Editing a nanobody against an archaeal DUF2203 protein

The target is an archaeal protein of the DUF2203 family, or possibly one domain of it. The site of interest is mostly helical, with a few loop residues, and mixes charged side chains with nonpolar ones. Every structure and outcome here is a computed prediction, and none comes from an experiment.

Target sequence: MSDTSEVPIYSGRPMSITDLLNHETAISEIPSGAKIVTIEEARMGLKEASRCLVELQAISDISGDLTEELDIILESYDSKHDHVTEIADYLASMIQSWHSVVKRLESTGARMACLELGRLEWYGVVDEKVVQYSWCIGEEDIEWYHELNSSFLSRKPLIEA

Starting nanobody: EVQLVESGGGLVQPGGSLRLSCAASGRTDDLYFMAWFRQAPGQEREFVAGILWTSSATLYADSVRGRFTNSRDNSKNTLYLQMNSLRAEDTAVYYCAADGFGGTRGRRPRLSPDYWGQGTLVTVSS

This is the structural model for those sequences.
């Protein structure tokens, strides 16, 4: 039996419409070196992780707006070099912020499962099995998980004493 | 639980300058975006300038680019708008606005501010 699995690499890139319908890759085992956390650790990090998610969403939205503005300016300003340079500087600053925020997110153990829908996941353990704790914008706390070979839509409630 | 108070508005001649201030109070450590908007009589409120806390990058509406400068102090509690080369069409009530993390944990940010100040009037007239 092969024990090699394709490890999904978190990129932080904007998600497509396909991502909206299928937001995680099913895997058979976690990536080598992946951080596994307890539910308590994930919950303690949730405030910081959710702030990072909001920051990444804002950066993505601003970058998209600036790209659209750049396109309009290039069609409208055949000689307005300063406007193009200013927007390029903004975009460079957004890239730097993106990387900084991604590092903060990773320090909580969270992975960005879907940027557009605001979904975060952590590798954890339930009943001695490695799982993914699941949280989405709008939820008060981390109360769901799913097995590695399933996805967000098949989440199960965490049962706590 | 963020309050925003604008100041610095007034009467100025065309070509003149004004500096607006917006003092934020309350849970200011939760702010991630602050901006200036303005509303002239008979017009819709329009974006003027904004700043994203994490990058300190500023954004400007085309109508003010090169004339207005958005900035903040080191405490991150006060937003400034330096307005130079003022024109009659800059006459408006200027509003400070902000978004905070506390209101966005349960929803996607839209860069559509939840907190607003009461505004400060800027009149550019001979």
């Amino acid at each position: 039996m092969s024990d090699t699995s394709e490890v999904p690499i978190y990129s932080g890139r904007p998600m497509s419409i396909t991502d909206l319908l299928n937001h995680e890759t099913a895997i058979s085992e976690i990536p080598s070196g992946a951080k596994i956390v307890t539910i308590e650790e994930a919950r303690m990090g949730l405030k910081e992780a959710s702030r990072c998610l909001v920051e990444l969403q804002a950066i993505s939205d601003i970058s998209g707006d600036l790209t659209e503005e750049l396109d309009i300016i290039l069609e409208s300003y055949d000689s307005k070099h300063d406007h193009v340079t200013e927007i390029a500087d903004y975009l460079a600053s957004m890239i730097q912020s993106w990387h900084s925020v991604v590092k903060r997110l990773e320090s909580t153990g969270a992975r960005m499962a879907c940027l557009e829908l605001g979904r975060l996941e952590w590798y954890g353990v339930v009943d001695e099995k490695v799982v993914q704790y699941s949280w989405c914008i709008g939820e008060e706390d981390i109360e769901w998980y799913h097995e590695l070979n399933s996805s967000f839509l098949s989440r199960k409630p965490l049962i706590e004493a | 639980e963020v309050q925003l108070v604008e100041s610095g508005g007034g009467l100025v001649q065309p070509g003149g300058s004004l500096r607006l201030s917006c003092a934020a109070s309350g849970r200011t450590d939760d702010l991630y975006f602050m901006a200036w908007f303005r509303q002239a009589p008979g017009q819709e409120r329009e974006f003027v300038a904004g700043i994203l806390w994490t990058s300190s990058a500023t954004l400007y509406a085309d109508s003010v680019r090169g004339r207005f400068t958005n900035s903040r102090d080191n405490s991150k509690n006060t937003l400034y708008l330096q307005m130079n080369s003022l024109r009659a069409e800059d006459t408006a009530v200027y509003y400070c606005a902000a978004d905070g993390f506390g209101g966005t944990r349960g929803r996607r940010p839209r860069l559509s501010p939840d907190y607003w100040g009461q505004g400060t009037l800027v009149t550019v007239s001979s």

Residues are numbered sequentially along each chain, without an antibody numbering scheme. Every edit is to the nanobody, in its binding loops CDR1, CDR2 and CDR3. Each variant is built from and compared with the incumbent, the best design so far.

1. What happens with valine in place of Thr58 in CDR2 and asparagine in place of Phe101 in CDR3? The starting design has no reliable placement on the target, so its residues have no assignable contacts. The variant ranks lower. It is just as hard to place, and neither edit can be singled out.

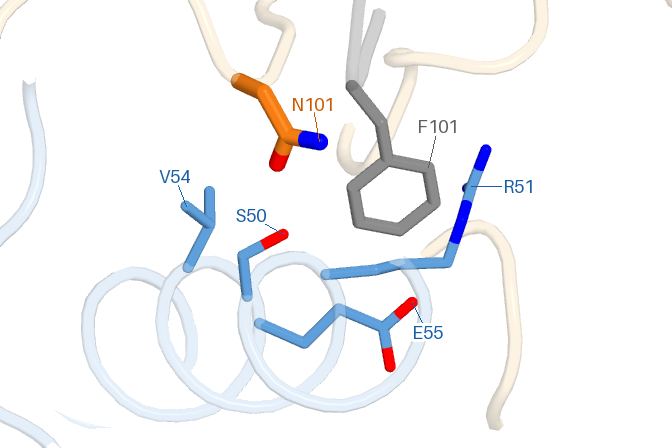
Asparagine (orange) in place of Phe101 (gray), with target residues Ser50, Arg51, Val54 and Glu55 in blue. In every panel, a dashed line is a polar contact in that particular model; the text goes by what most predictions agree on, which may be fewer bonds.

2. How does isoleucine in place of Thr104 in CDR3 fare? It is predicted to be deleterious. A small polar side chain becomes larger and greasier, but with no settled pose, contacts cannot explain the loss.

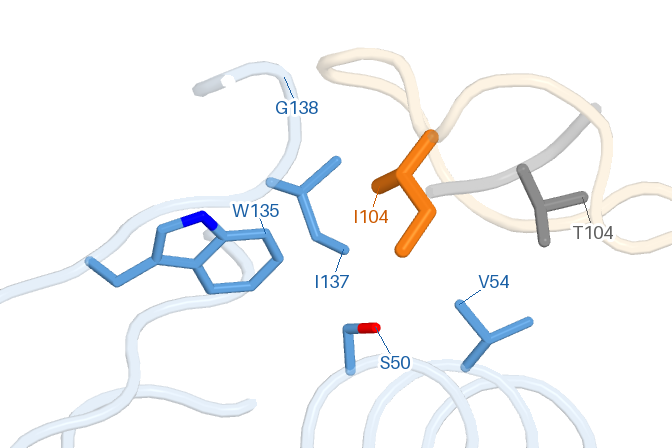
Isoleucine in place of Thr104, with target Trp135, Ile137 and Gly138.

3. What about tyrosine in place of Ser55 in CDR2, with glutamine in place of Arg105 in CDR3? This pair ranks lower, and the pose stays uncertain. Either the added bulk or the lost charge could be responsible.

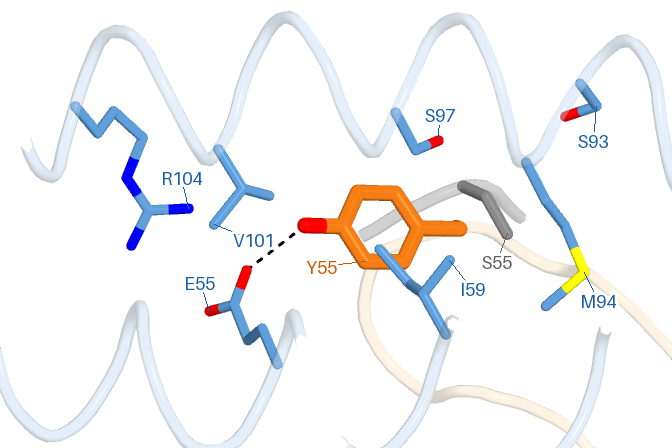
Tyrosine in place of Ser55, with target Glu55, Met94 and Ser97.

4. Does CDR3 gain from isoleucine in place of Phe101 and serine in place of Gly106? The combination is predicted to be damaging. It removes an aromatic ring and a flexible glycine, and no dependable pose emerges to show which matters.

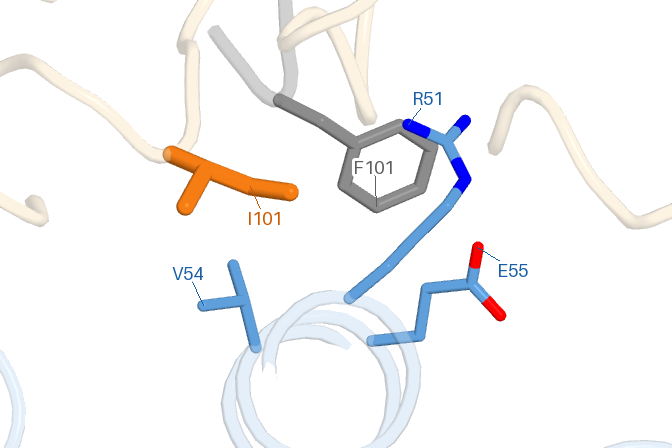
Isoleucine in place of Phe101, with target Arg51, Val54 and Glu55.

5. What does serine in place of Gly106 do alone? It is predicted to be neutral and is not carried forward. The pose remains unresolved, but the comparison points to Ile101 as the likely liability in the previous variant.

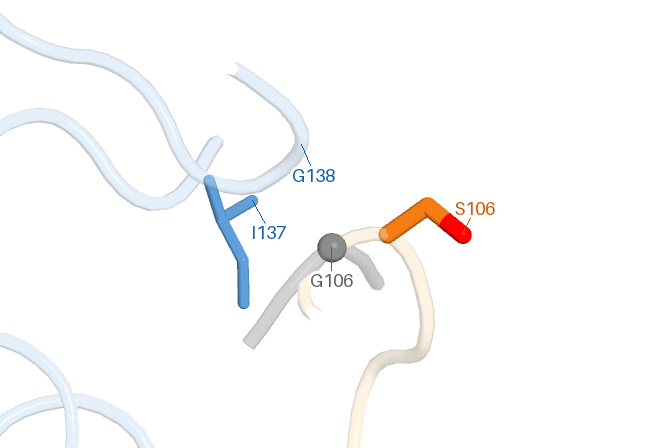
Serine in place of Gly106, with target Ile137 and Gly138.

6. How does leucine in place of Phe101 compare? It ranks lower, again without a trustworthy pose. Variants with asparagine, isoleucine and leucine here have all fallen behind, which suggests that the aromatic ring offers something beyond hydrophobicity.

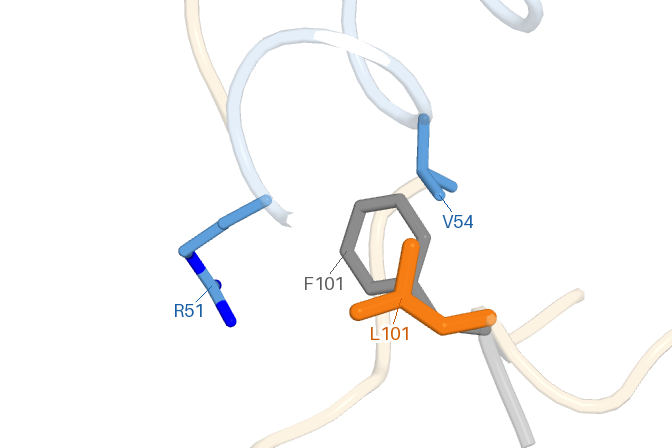
Leucine in place of Phe101, with target Arg51 and Val54.

7. What comes of valine in place of Thr54 in CDR2 and lysine in place of Gly103 in CDR3? The pair is predicted to be beneficial, and this variant becomes the incumbent. A defined pose appears, with the nanobody's Val54 nestled against target Arg51, Cys52, Glu55, Val101 and Arg104, and its backbone hydrogen bonded to Glu55 and Arg104. The new Lys103 makes no lasting contact. Exchanging threonine's hydroxyl for a methyl plausibly suits this partly nonpolar patch, although the two edits are not tested apart.

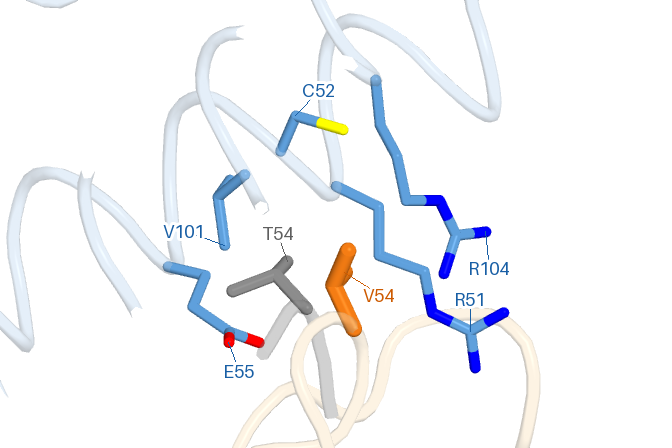
Valine in place of Thr54, with target Arg51, Cys52, Glu55, Val101 and Arg104.

8. What follows from alanine in place of Leu52 and asparagine in place of Arg108? In CDR2, Leu52 rests against target Glu55 and Ile59, while Arg108 in CDR3 forms salt bridges with target Asp65 and Glu68. The variant ranks far lower. Its pose becomes uncertain, perhaps through lost packing, lost charge pairing or both.

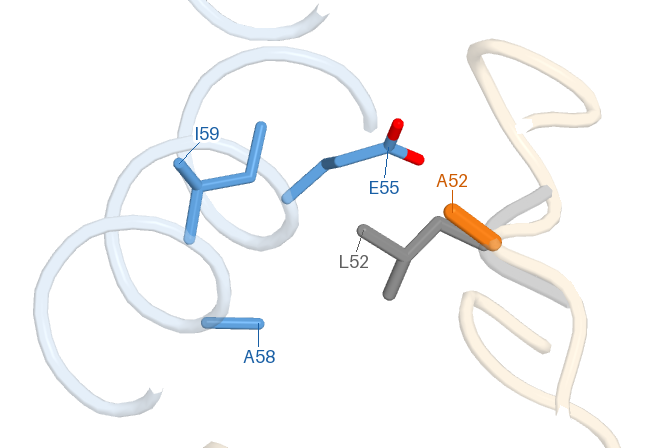
Alanine in place of Leu52, with target Glu55, Ala58 and Ile59.

9. How does CDR2 respond to arginine in place of Val54 and glutamine in place of Leu59? The valine occupies the patch around target Cys52 and Val101, and the leucine leans on target Tyr90. The edits are predicted to be severely damaging, and no clear pose survives. Arginine may be crowded and repelled beside target Arg51 and Arg104, though losing the leucine could also contribute.

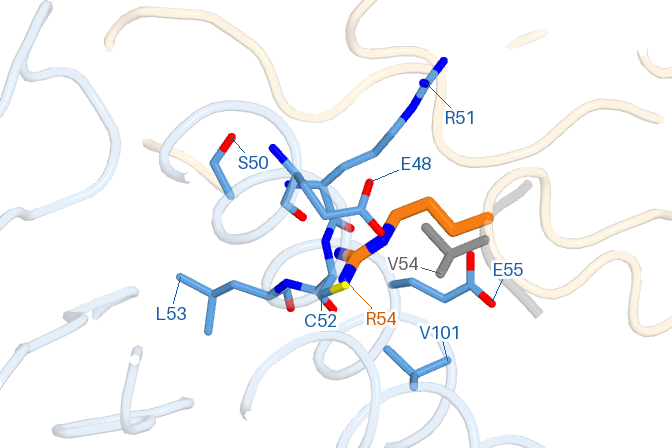
Arginine in place of the nanobody's Val54, with target Arg51, Cys52, Glu55 and Val101.

10. What is the effect of glutamine in place of Asp30 and leucine in place of Arg105? Asp30 in CDR1 has no consistent partner, whereas Arg105 lies along target Gln57 and pairs with target Asp61. This variant ranks far lower and cannot be placed reliably. The lost salt bridge is a reasonable suspect, but its effect is not isolated.

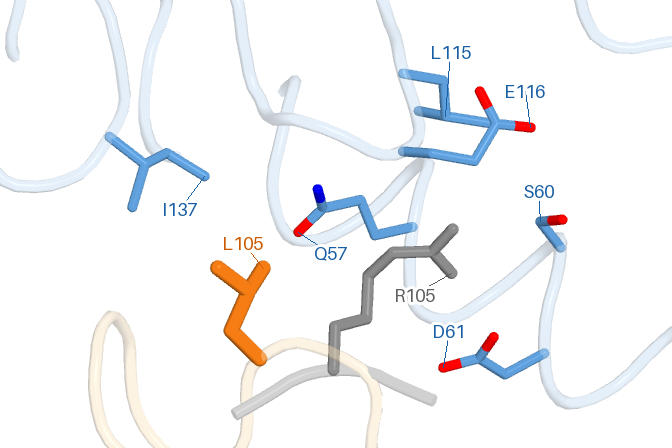
Leucine in place of Arg105, with target Gln57, Asp61 and Glu116.

11. Where do glycine in place of Asp30 and proline in place of Leu52 lead? Of the two old residues, only Leu52 steadily touches the target, at Glu55 and Ile59. The pair is predicted to be strongly deleterious, leaving the pose undefined. Proline removes a backbone hydrogen bond donor along with leucine's reach, so it may distort CDR2, while glycine may loosen CDR1.

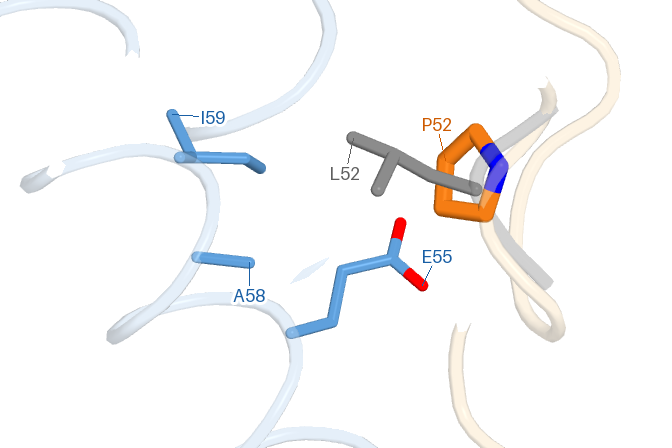
Proline in place of Leu52, with target Glu55, Ala58 and Ile59.

12. What about leucine in place of Trp53 with asparagine in place of Arg108? Trp53 in CDR2 lies against target Arg51 and bonds through its backbone to target Glu55, and Arg108 pairs with target Asp65 and Glu68. The variant ranks far higher and becomes the incumbent. Leu53 keeps the backbone bond, and the nanobody's Phe101 now meets target Arg51. Asn108 fits against target Asp61 and Ile62, with a backbone hydrogen bond to Asp61 and another hydrogen bond to target Asp65. A compact polar residue may fit this helix better than a long charged one, though the credit belongs to the pair. Since variant 8 also carries Asn108, its alanine now looks the likelier problem.

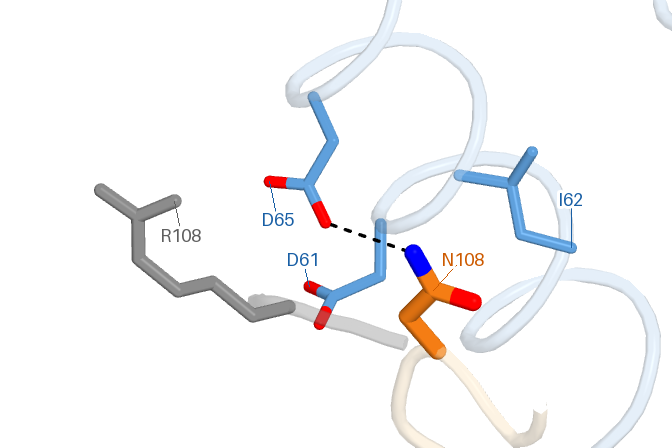
Asparagine in place of Arg108, with target Asp61, Ile62 and Asp65.

13. How do methionine in place of Leu31 and serine in place of Ala57 fare? The backbone of Leu31 in CDR1 hydrogen bonds to target Arg51, and Ala57 in CDR2 grazes target Met94 and Ser97. Together the edits are predicted to be highly damaging. Ser57 gains a hydrogen bond to target Ser97, but Met31 only brushes Arg51. The new bond may be poor compensation for the lost one.

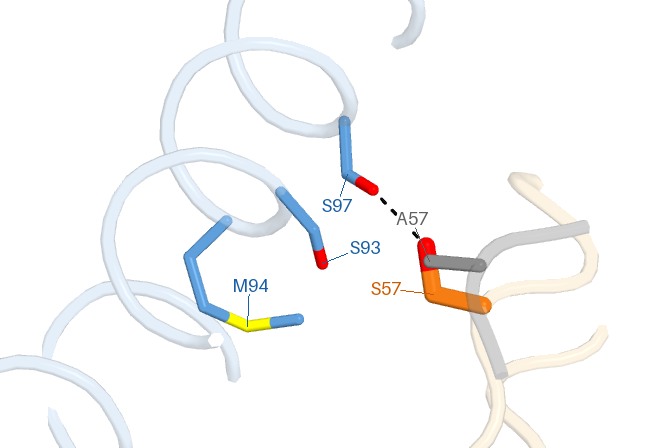
Serine in place of Ala57, with target Ser93, Met94 and Ser97.

14. What does tyrosine in place of Arg110 do? This CDR3 arginine makes only glancing contact with target Asp65. The variant ranks lower, even though the tyrosine settles against target Ile62. The contacts do not explain this, although a positive charge may be useful near such an acidic stretch.

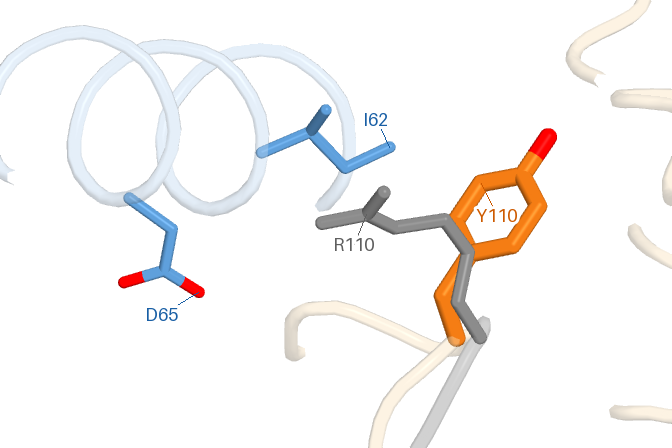
Tyrosine in place of Arg110, with target Ile62 and Asp65.

15. What results from leucine in place of Phe101 and arginine in place of Lys103? Phe101 covers target Lys47, Arg51 and Val54, and Lys103 now touches target Gly138. The changes are predicted to be strongly deleterious. Leu101 no longer reaches target Lys47. Arg103 gains a salt bridge to target Asp61, but the nanobody's Gly106 and Asn108 lose their backbone bonds to target Gln57 and Asp61. The loop may be shifting into a poorer arrangement.

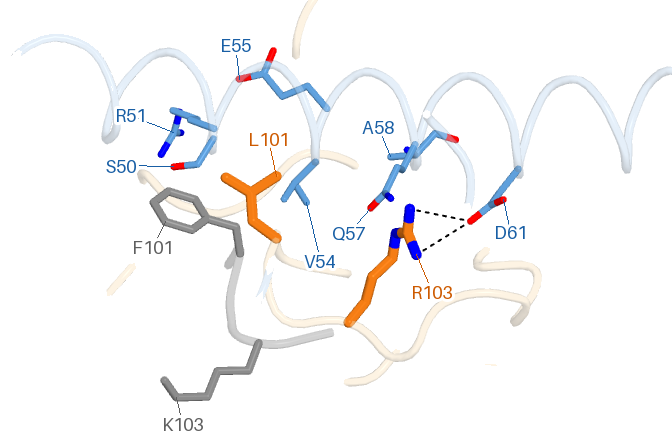
Leucine in place of Phe101 and arginine in place of Lys103, with target Arg51, Val54, Ala58 and Asp61.

16. How about isoleucine in place of both Asp29 and Leu52? Asp29 in CDR1 forms a salt bridge with target Lys47, and Leu52 sits against target Glu55. The variant ranks far lower, with no dependable pose. The cause could be the missing charge, isoleucine's branching close to the backbone, or both.

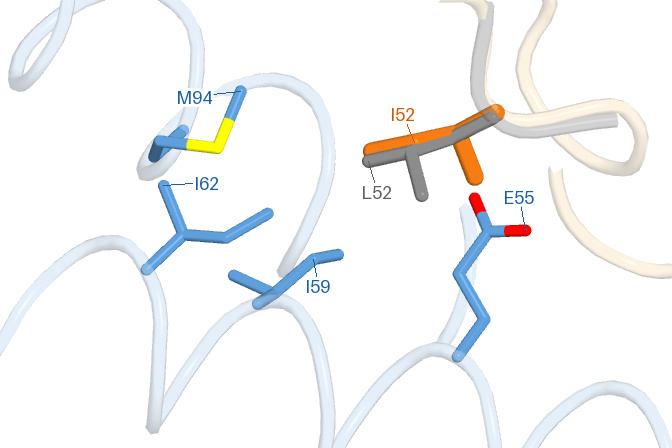
Isoleucine in place of Leu52, with target Glu55, Ile59, Ile62 and Met94.

17. What happens with leucine in place of Ala57? The alanine only just reaches target Met94 and Ser97. This single edit is predicted to be advantageous and joins the incumbent. Leu57 presses against target Ser93, Met94 and Ser97, while the nanobody's Leu59 gives up its contact with Met94 and its Arg105 gains one with target Glu116. The larger side chain probably fills space that alanine leaves open.

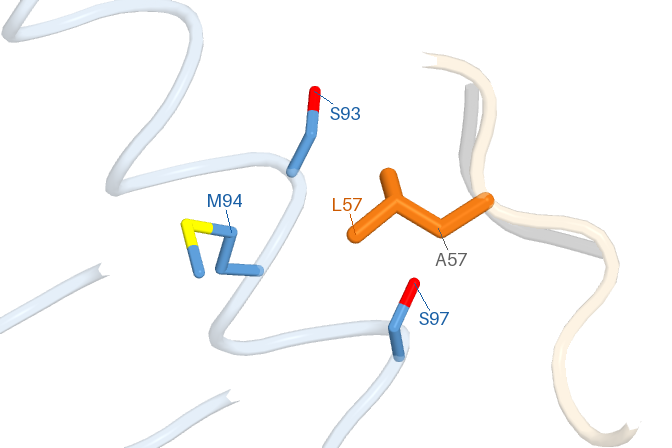
Leucine in place of Ala57, with target Ser93, Met94 and Ser97.

18. How does CDR3 respond to alanine in place of Gly102 and valine in place of Pro109? Gly102 hydrogen bonds backbone to backbone with target Gly138, and Pro109 rests on target Ile62. The variant ranks far lower. Val109 touches both target Ala58 and Ile62, but Ala102 has no stable contact, and the nanobody's Arg105 loses its packing and hydrogen bond with target Glu116. Glycine's freedom and proline's rigidity may both help shape this loop.

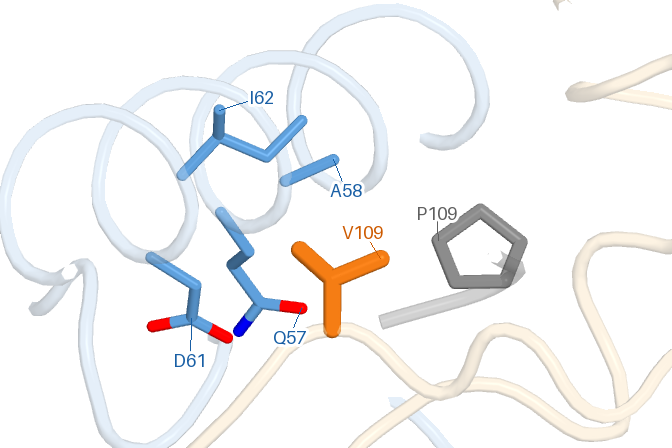
Valine in place of Pro109, with target Gln57, Ala58, Asp61 and Ile62.

The best design is variant 17, which ranks far higher than the start and has a confidently modelled interface. It carries five new residues: Leu53, Val54, Leu57, Lys103 and Asn108.

Final nanobody: EVQLVESGGGLVQPGGSLRLSCAASGRTDDLYFMAWFRQAPGQEREFVAGILLVSSLTLYADSVRGRFTNSRDNSKNTLYLQMNSLRAEDTAVYYCAADGFGKTRGRNPRLSPDYWGQGTLVTVSS

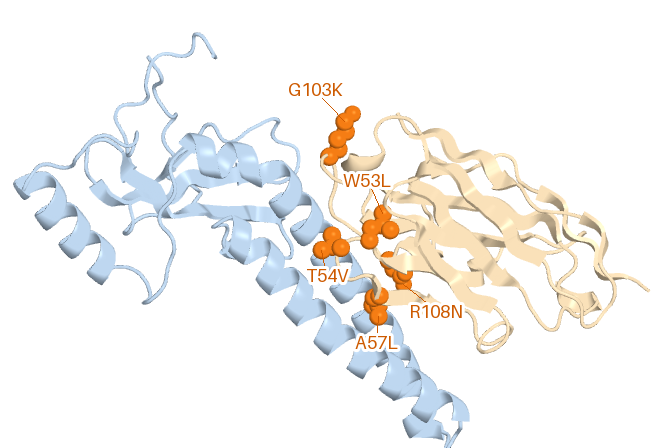
The final complex, with the target pale blue, the nanobody pale orange and side chains that differ from the start as orange spheres.

Against this target, the predictions favor a CDR2 with well-fitted aliphatic side chains: valine at 54 for the patch around target Cys52 and Val101, leucine at 57 for the surface around target Met94, and leucines at 52 and 59 against target Ile59 and Tyr90. The backbone of nanobody residues 53 to 55 supplies hydrogen bonds to target Glu55.

In CDR3, they favor an aromatic ring at 101 beside target Arg51, glycine at 102 against target Gly138, and arginine at 105 between target Asp61 and Glu116. Asparagine at 108 and proline at 109 suit the helix around target Ile62. In CDR1, aspartates at 29 and 30 pair with target Lys47. Many of these preferences rest on paired edits and remain tentative.

The predictions argue against replacing the nanobody's Leu52 or Phe101, putting a bulky positive residue at 54, or removing the charge at 105 or 110. They also disfavor gaining a side-chain contact at the expense of existing backbone hydrogen bonds.